Client: Which surface does this minibinder cover on its target, a tetratricopeptide repeat protein from Spirochaetota?

Target: MLSEKKRQVLDFYNQGIELYFNRQFKEAADFFQKALEVDPADGPSRLQYLRCVEYIKNPPSSEWDGVFVMTSK

Starting binder: SEEDLIEIINAQDEAQRELFRFKRKGTATKEELQKLADEYLKIFEDLMDEFKPDDEDNEEAYDYKFRFVDFAFKLINEKK

Folding the sequences together gives this model.
Amino acid sequence: MLSEKKRQVLDFYNQGIELYFNRQFKEAADFFQKALEVDPADGPSRLQYLRCVEYIKNPPSSEWDGVFVMTSK
Amino acid sequence: SEEDLIEIINAQDEAQRELFRFKRKGTATKEELQKLADEYLKIFEDLMDEFKPDDEDNEEAYDYKFRFVDFAFKLINEKK
Repeated sequence: MLSEKKRQVLDFYNQGIELYFNRQFKEAADFFQKALEVDPADGPSRLQYLRCVEYIKNPPSSEWDGVFVMTSK
Repeated sequence: SEEDLIEIINAQDEAQRELFRFKRKGTATKEELQKLADEYLKIFEDLMDEFKPDDEDNEEAYDYKFRFVDFAFKLINEKK
């Protein structure tokens, strides 16, 4: 059963995801933050928000294809 | 279990990424995008079948799966 809160979270999350894949990390972070304001316990939105923050600090290369890479080099 | 949930999270990330990439190539039809989404949905269902019925993580795993379903539906049916 999908609550009204979860529906609102999904709307913000999906907008953030599109911006994230377009490398618009600041705008994406705003939407993920809005999702977290509706539901602070939303795991997927928190994960993507943290990824946005990291990429704002350390922008991915032009060859980035949307994969958040954890490298152990 | 956390290990099973991590597999769901990783699968969701891959599914969203690959579906988005395919849409952005501009060569995929709506039917082809739906077919790819269905293939990932089957992977989610297979991964969730490994959860025991009383696993505390079942609800969270379902949230990740549904997150992909909603993303895919909106992406495939997006109007310009």

Consultant: A mostly helical face, where target L10, Y13, I17, F21 and P44 offer nonpolar surface among the charged K6, E18, D42 and R51. The binder covers it with helices 1 and 3. All structures and outcomes here are computed, not measured.

Client: Each trial modifies the reference, the best binder so far. What comes of R17->F, F20->M, R21->P and D70->Q?

Consultant: Predicted affinity is about the same, so none is kept. In helix 1, F17 and M20 still meet target F21, while P21 loses a marginal contact with target D65. In helix 3, Q70 gives up the aspartate's contacts with target L10 and N14. Gains and losses may cancel.

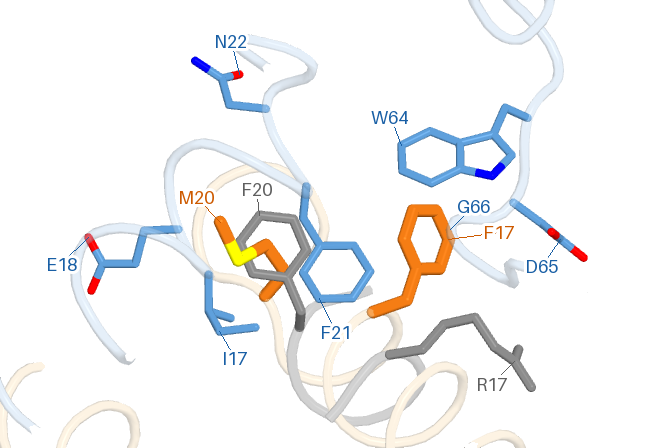
R17->F and F20->M near target E18, F21, D65 and G66, with old side chains gray, new ones orange and target residues blue. Each close-up shows one of several predicted models, with close polar atoms joined by dashes; only those that persist from model to model count as bonds in the text.

Client: What about Q16->L, in helix 1?

Consultant: It ranks higher and becomes the reference. The glutamine hydrogen-bonds to target Y13 and touches F21; leucine lies against target I17 and F21. A nonpolar side chain probably suits these greasy neighbors well enough to outweigh the lost bond.

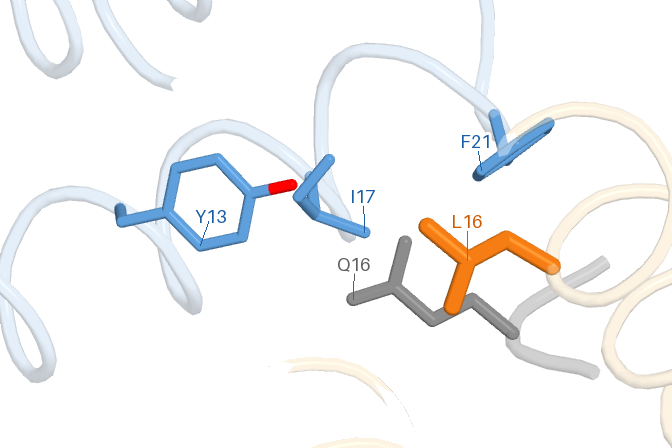
Q16->L with target Y13, I17 and F21.

Client: And F20->W with R67->N?

Consultant: Computed binding goes up, and both carry forward. W20 stays on target F21 with a larger ring. In helix 3, R67 forms a salt bridge with target D42 but sits near the positive K6. N67 instead hydrogen-bonds to that lysine and still touches target L10, Y13 and P44. Relieving repulsion may help, though either substitution could be responsible.

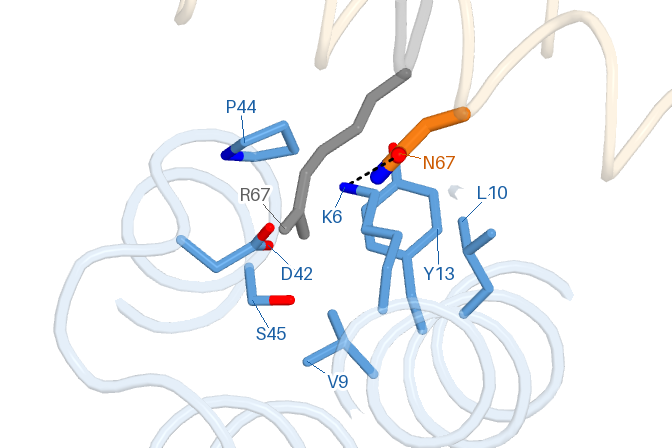
R67->N among target K6, L10, Y13, D42 and P44.

Client: What does D70->F do?

Consultant: The rank is essentially unchanged, and D70 stays. The ring spreads over target L2, L10, D11 and N14, but the aspartate's hydrogen bond to N14 goes, as does binder N67's to target K6. Covering more surface brings no net gain here.

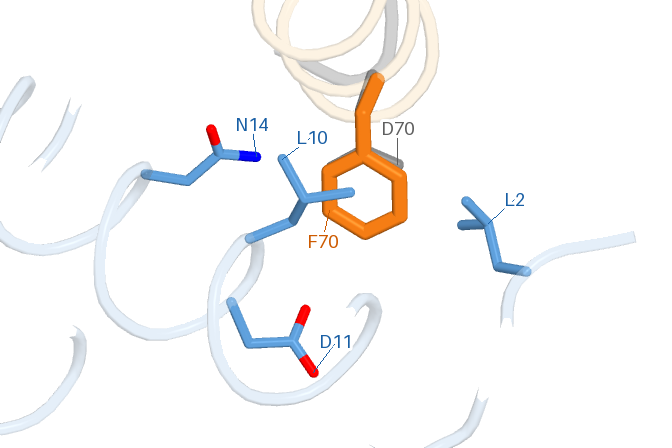
D70->F with target L2, L10, D11 and N14.

Client: How does Y64->I fare, in helix 3?

Consultant: It is predicted to weaken binding and is dropped. Tyrosine rests on target P44 and L47 and hydrogen-bonds to the backbone of G43. Isoleucine only grazes that proline, probably lacking the reach to fill the space.

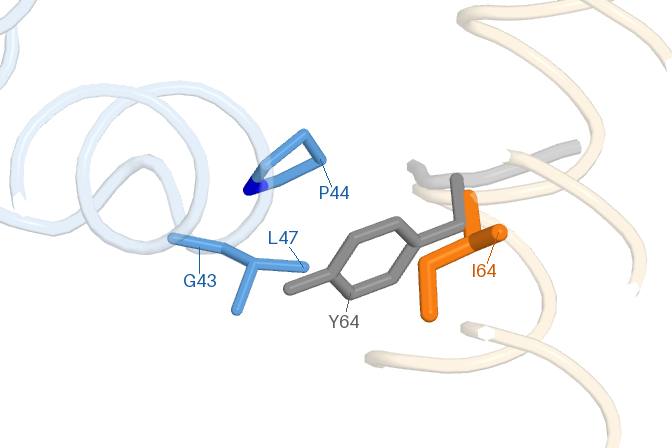
Y64->I beside target G43, P44 and L47.

Client: What follows from D70->E, K74->M and E78->R?

Consultant: Predicted affinity is higher, and all three are kept. E70 holds target L10 but loses the bond to N14, against which M74 now settles where lysine hardly reached. In the binder's closing loop, E78 has no steady partner, whereas R78 forms a salt bridge with target E18. That pairing is a plausible contributor, but is not isolated.

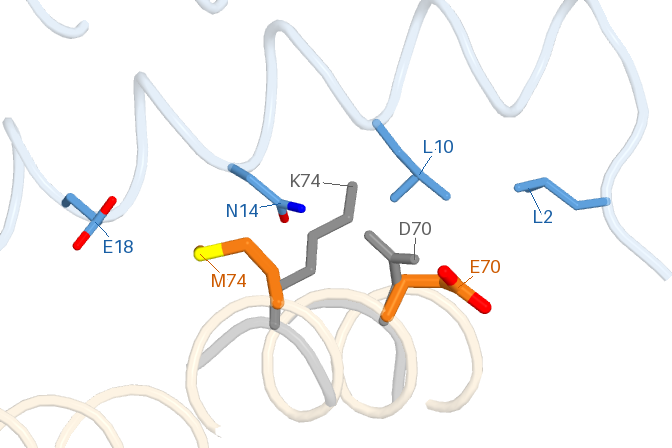
D70->E and K74->M with target L2, L10, N14 and E18.

Client: Take I6->E, R17->A, F66->L and N67->H together.

Consultant: The set ranks higher, giving a new reference. In helix 1, E6 leaves target M70 and S72, while the small A17 retains target F21 and G66. In helix 3, L66 touches target L2, K6 and L10, as phenylalanine does. H67 moves the hydrogen bond from target K6 to D42, and binder D63 regains a salt bridge with that lysine. Both target charges now have partners, which may contribute.

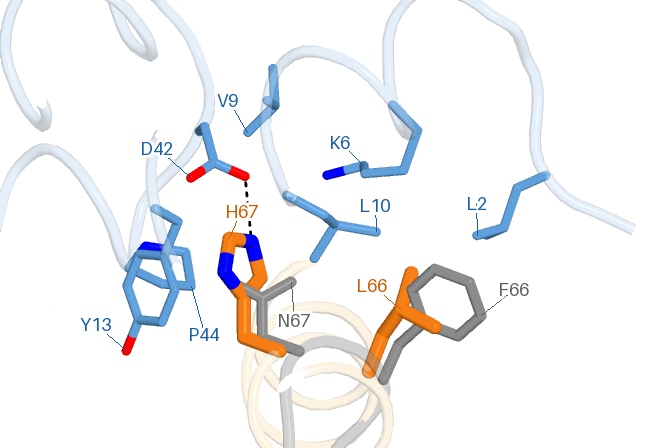
N67->H and F66->L with target L2, K6, L10, Y13, D42 and P44.

Client: What about D13->E, E14->P, A17->S and R78->A?

Consultant: Computed binding goes down sharply, and the set is discarded. No reliable complex emerges, so the new contacts are unknown. In the reference, D13 pairs with target R51, A17 touches target F21, and R78 pairs with target E18. Alanine cannot make that last bridge, and proline may distort helix 1, but the blame cannot be assigned.

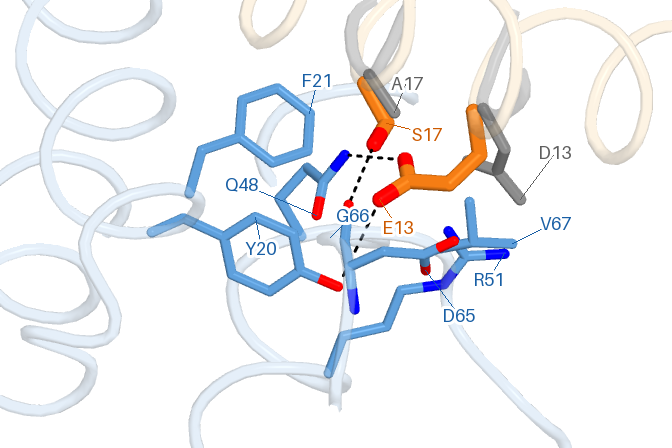
D13->E and A17->S near target F21, Q48, R51 and G66.

Client: And Y64->F?

Consultant: Predicted affinity holds about level, so tyrosine stays. Phenylalanine keeps target P44 and L47 and also touches G43. Set beside the isoleucine result, this suggests the ring matters more than its hydroxyl.

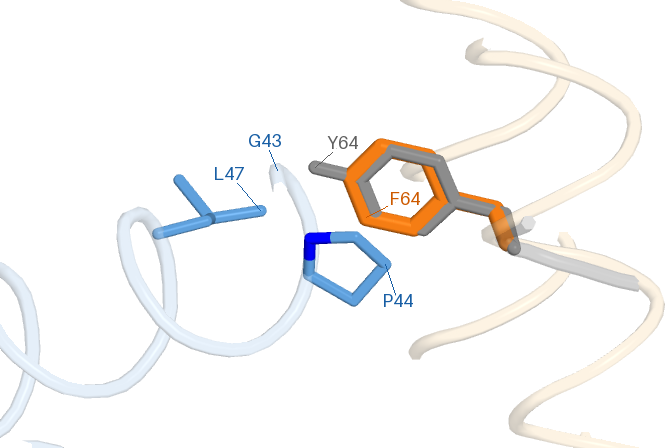
Y64->F beside target G43, P44 and L47.

Client: What happens with H67->I?

Consultant: It ranks lower and is not adopted. Isoleucine retains target Y13 and P44 but loses L10 and the hydrogen bond to D42. A purely nonpolar side chain likely fits poorly between the target's charged K6 and D42.

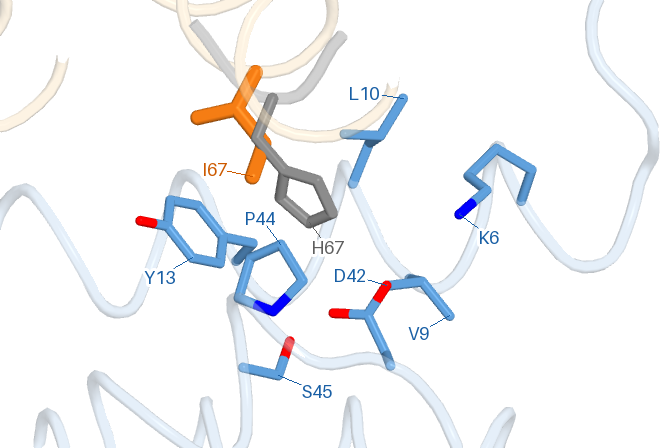
H67->I among target K6, L10, Y13, D42 and P44.

Client: How about Q12->S, in helix 1?

Consultant: This substitution is predicted to strengthen binding and joins the reference. Glutamine by now only brushes target Y13, and serine has no stable contact. Elsewhere, binder F71 shifts from target N14 toward F21, but the contacts do not clearly explain the gain.

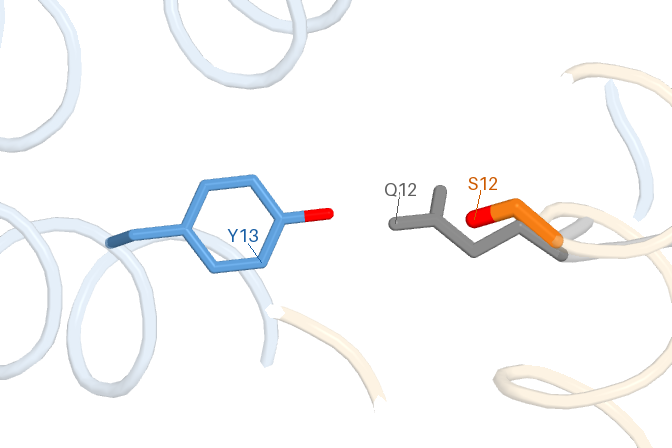
Q12->S near target Y13.

Client: And A11->V with H67->N?

Consultant: Computed binding hardly moves, and neither is kept. Binder position 11, in helix 1, has no steady target contact either way. N67 bonds to target K6 in place of D42, preserving the packing on L10, Y13 and P44. Either polar partner appears acceptable.

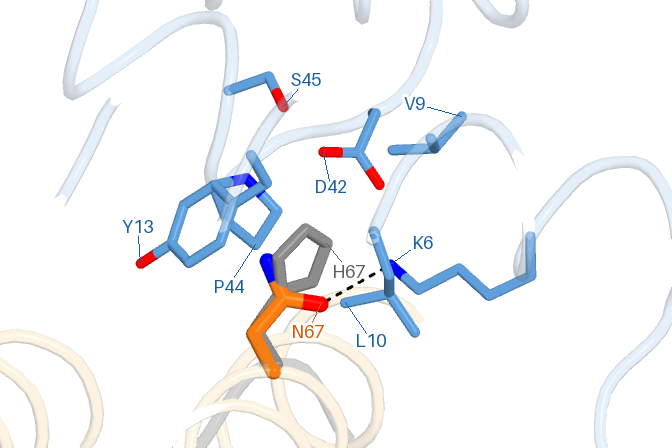
H67->N among target K6, L10, Y13, D42 and P44.

Client: What does F71->T do in helix 3?

Consultant: Predicted affinity is far lower, so F71 remains. Its ring lies against target I17 and F21, and threonine gives up both for a hydrogen bond to target N14. That bond apparently cannot repay the lost hydrophobic packing.

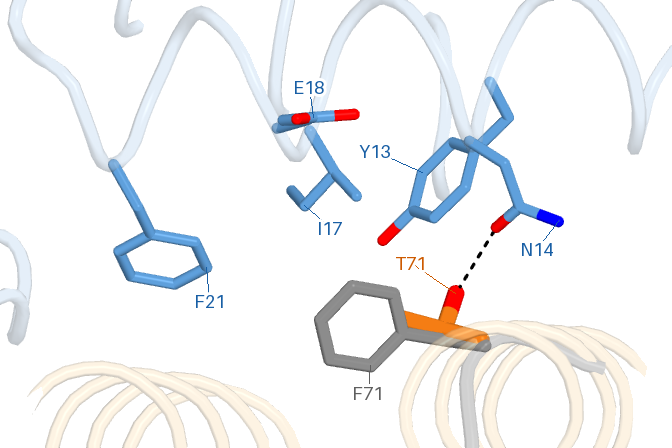
F71->T with target N14, I17 and F21.

Client: What about E70->Q?

Consultant: It ranks about equally, leaving E70 in place. Glutamine keeps target L10 and adds L2, so the negative charge seems dispensable.

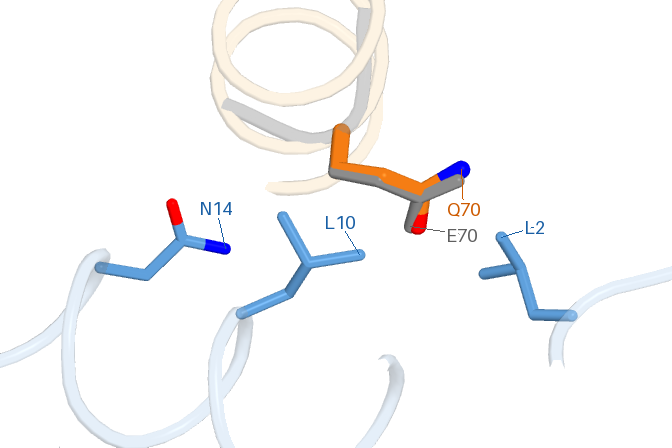
E70->Q with target L2, L10 and N14.

Client: And Y64->Q, H67->Q and R78->H?

Consultant: Together they are predicted to weaken binding greatly, and all are dropped. The complex is too uncertain to read contacts from. The set removes the ring on target P44 and L47, the histidine bonded to target D42 and the arginine paired with target E18; any of these losses could matter.

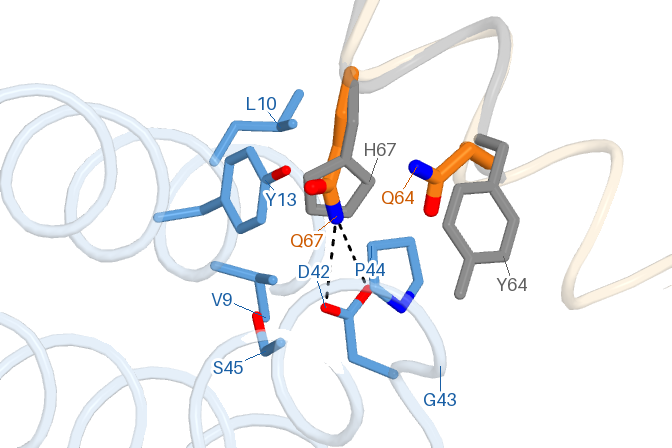
H67->Q and Y64->Q near target L10, Y13, D42 and P44.

Client: How do L66->K and H67->Y fare?

Consultant: Computed binding goes down, and the reference stands. K66 keeps only target L2, losing K6 and L10. Y67 still bonds to target D42 and touches more surface, but binder Y64 loses target L47. A positive charge near target K6, or crowding by tyrosine, could be the cause.

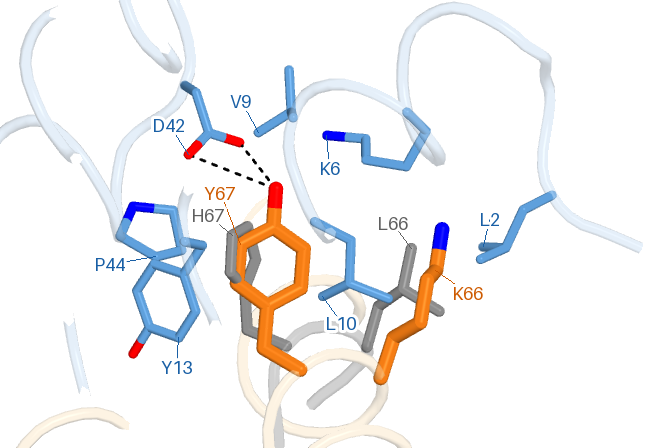
H67->Y and L66->K with target L2, K6, L10, Y13, D42 and P44.

Client: Which design is best overall?

Consultant: The reference established by Q12->S, which ranks far higher than the start and has a confidently predicted interface.

Final binder: SEEDLEEIINASDEALAELWRFKRKGTATKEELQKLADEYLKIFEDLMDEFKPDDEDNEEAYDYKLHFVEFAFMLINRKK

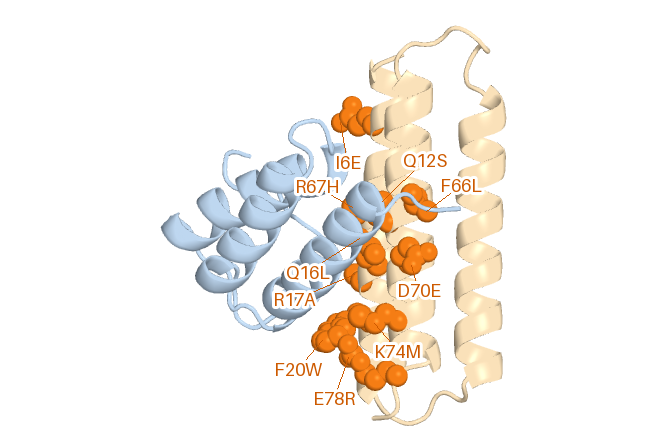
The final complex, target pale blue and binder pale orange, with side chains that differ from the start as orange spheres.

Client: So what does this target want from a binder?

Consultant: The predictions favor nonpolar cover for target I17 and F21, centered on binder F71 and L16, with A17 and W20 alongside. They also favor an aromatic ring at binder 64, tyrosine or phenylalanine, over target P44 and L47. Binder 67 does best with a compact hydrogen-bonding side chain, histidine or asparagine, between target K6 and D42, next to a nonpolar residue at binder 66.

Around these, the best model pairs binder D13 with target R51, binder D63 with target K6, and binder R78 with target E18, though no trial tests those bridges alone. Binder 70 tolerates varied side chains.

The predictions disfavor replacing the ring at binder 64 or 71 with a smaller side chain, and putting isoleucine at binder 67. Proline within helix 1 and lysine at binder 66 also warrant caution, though they appear only in combinations.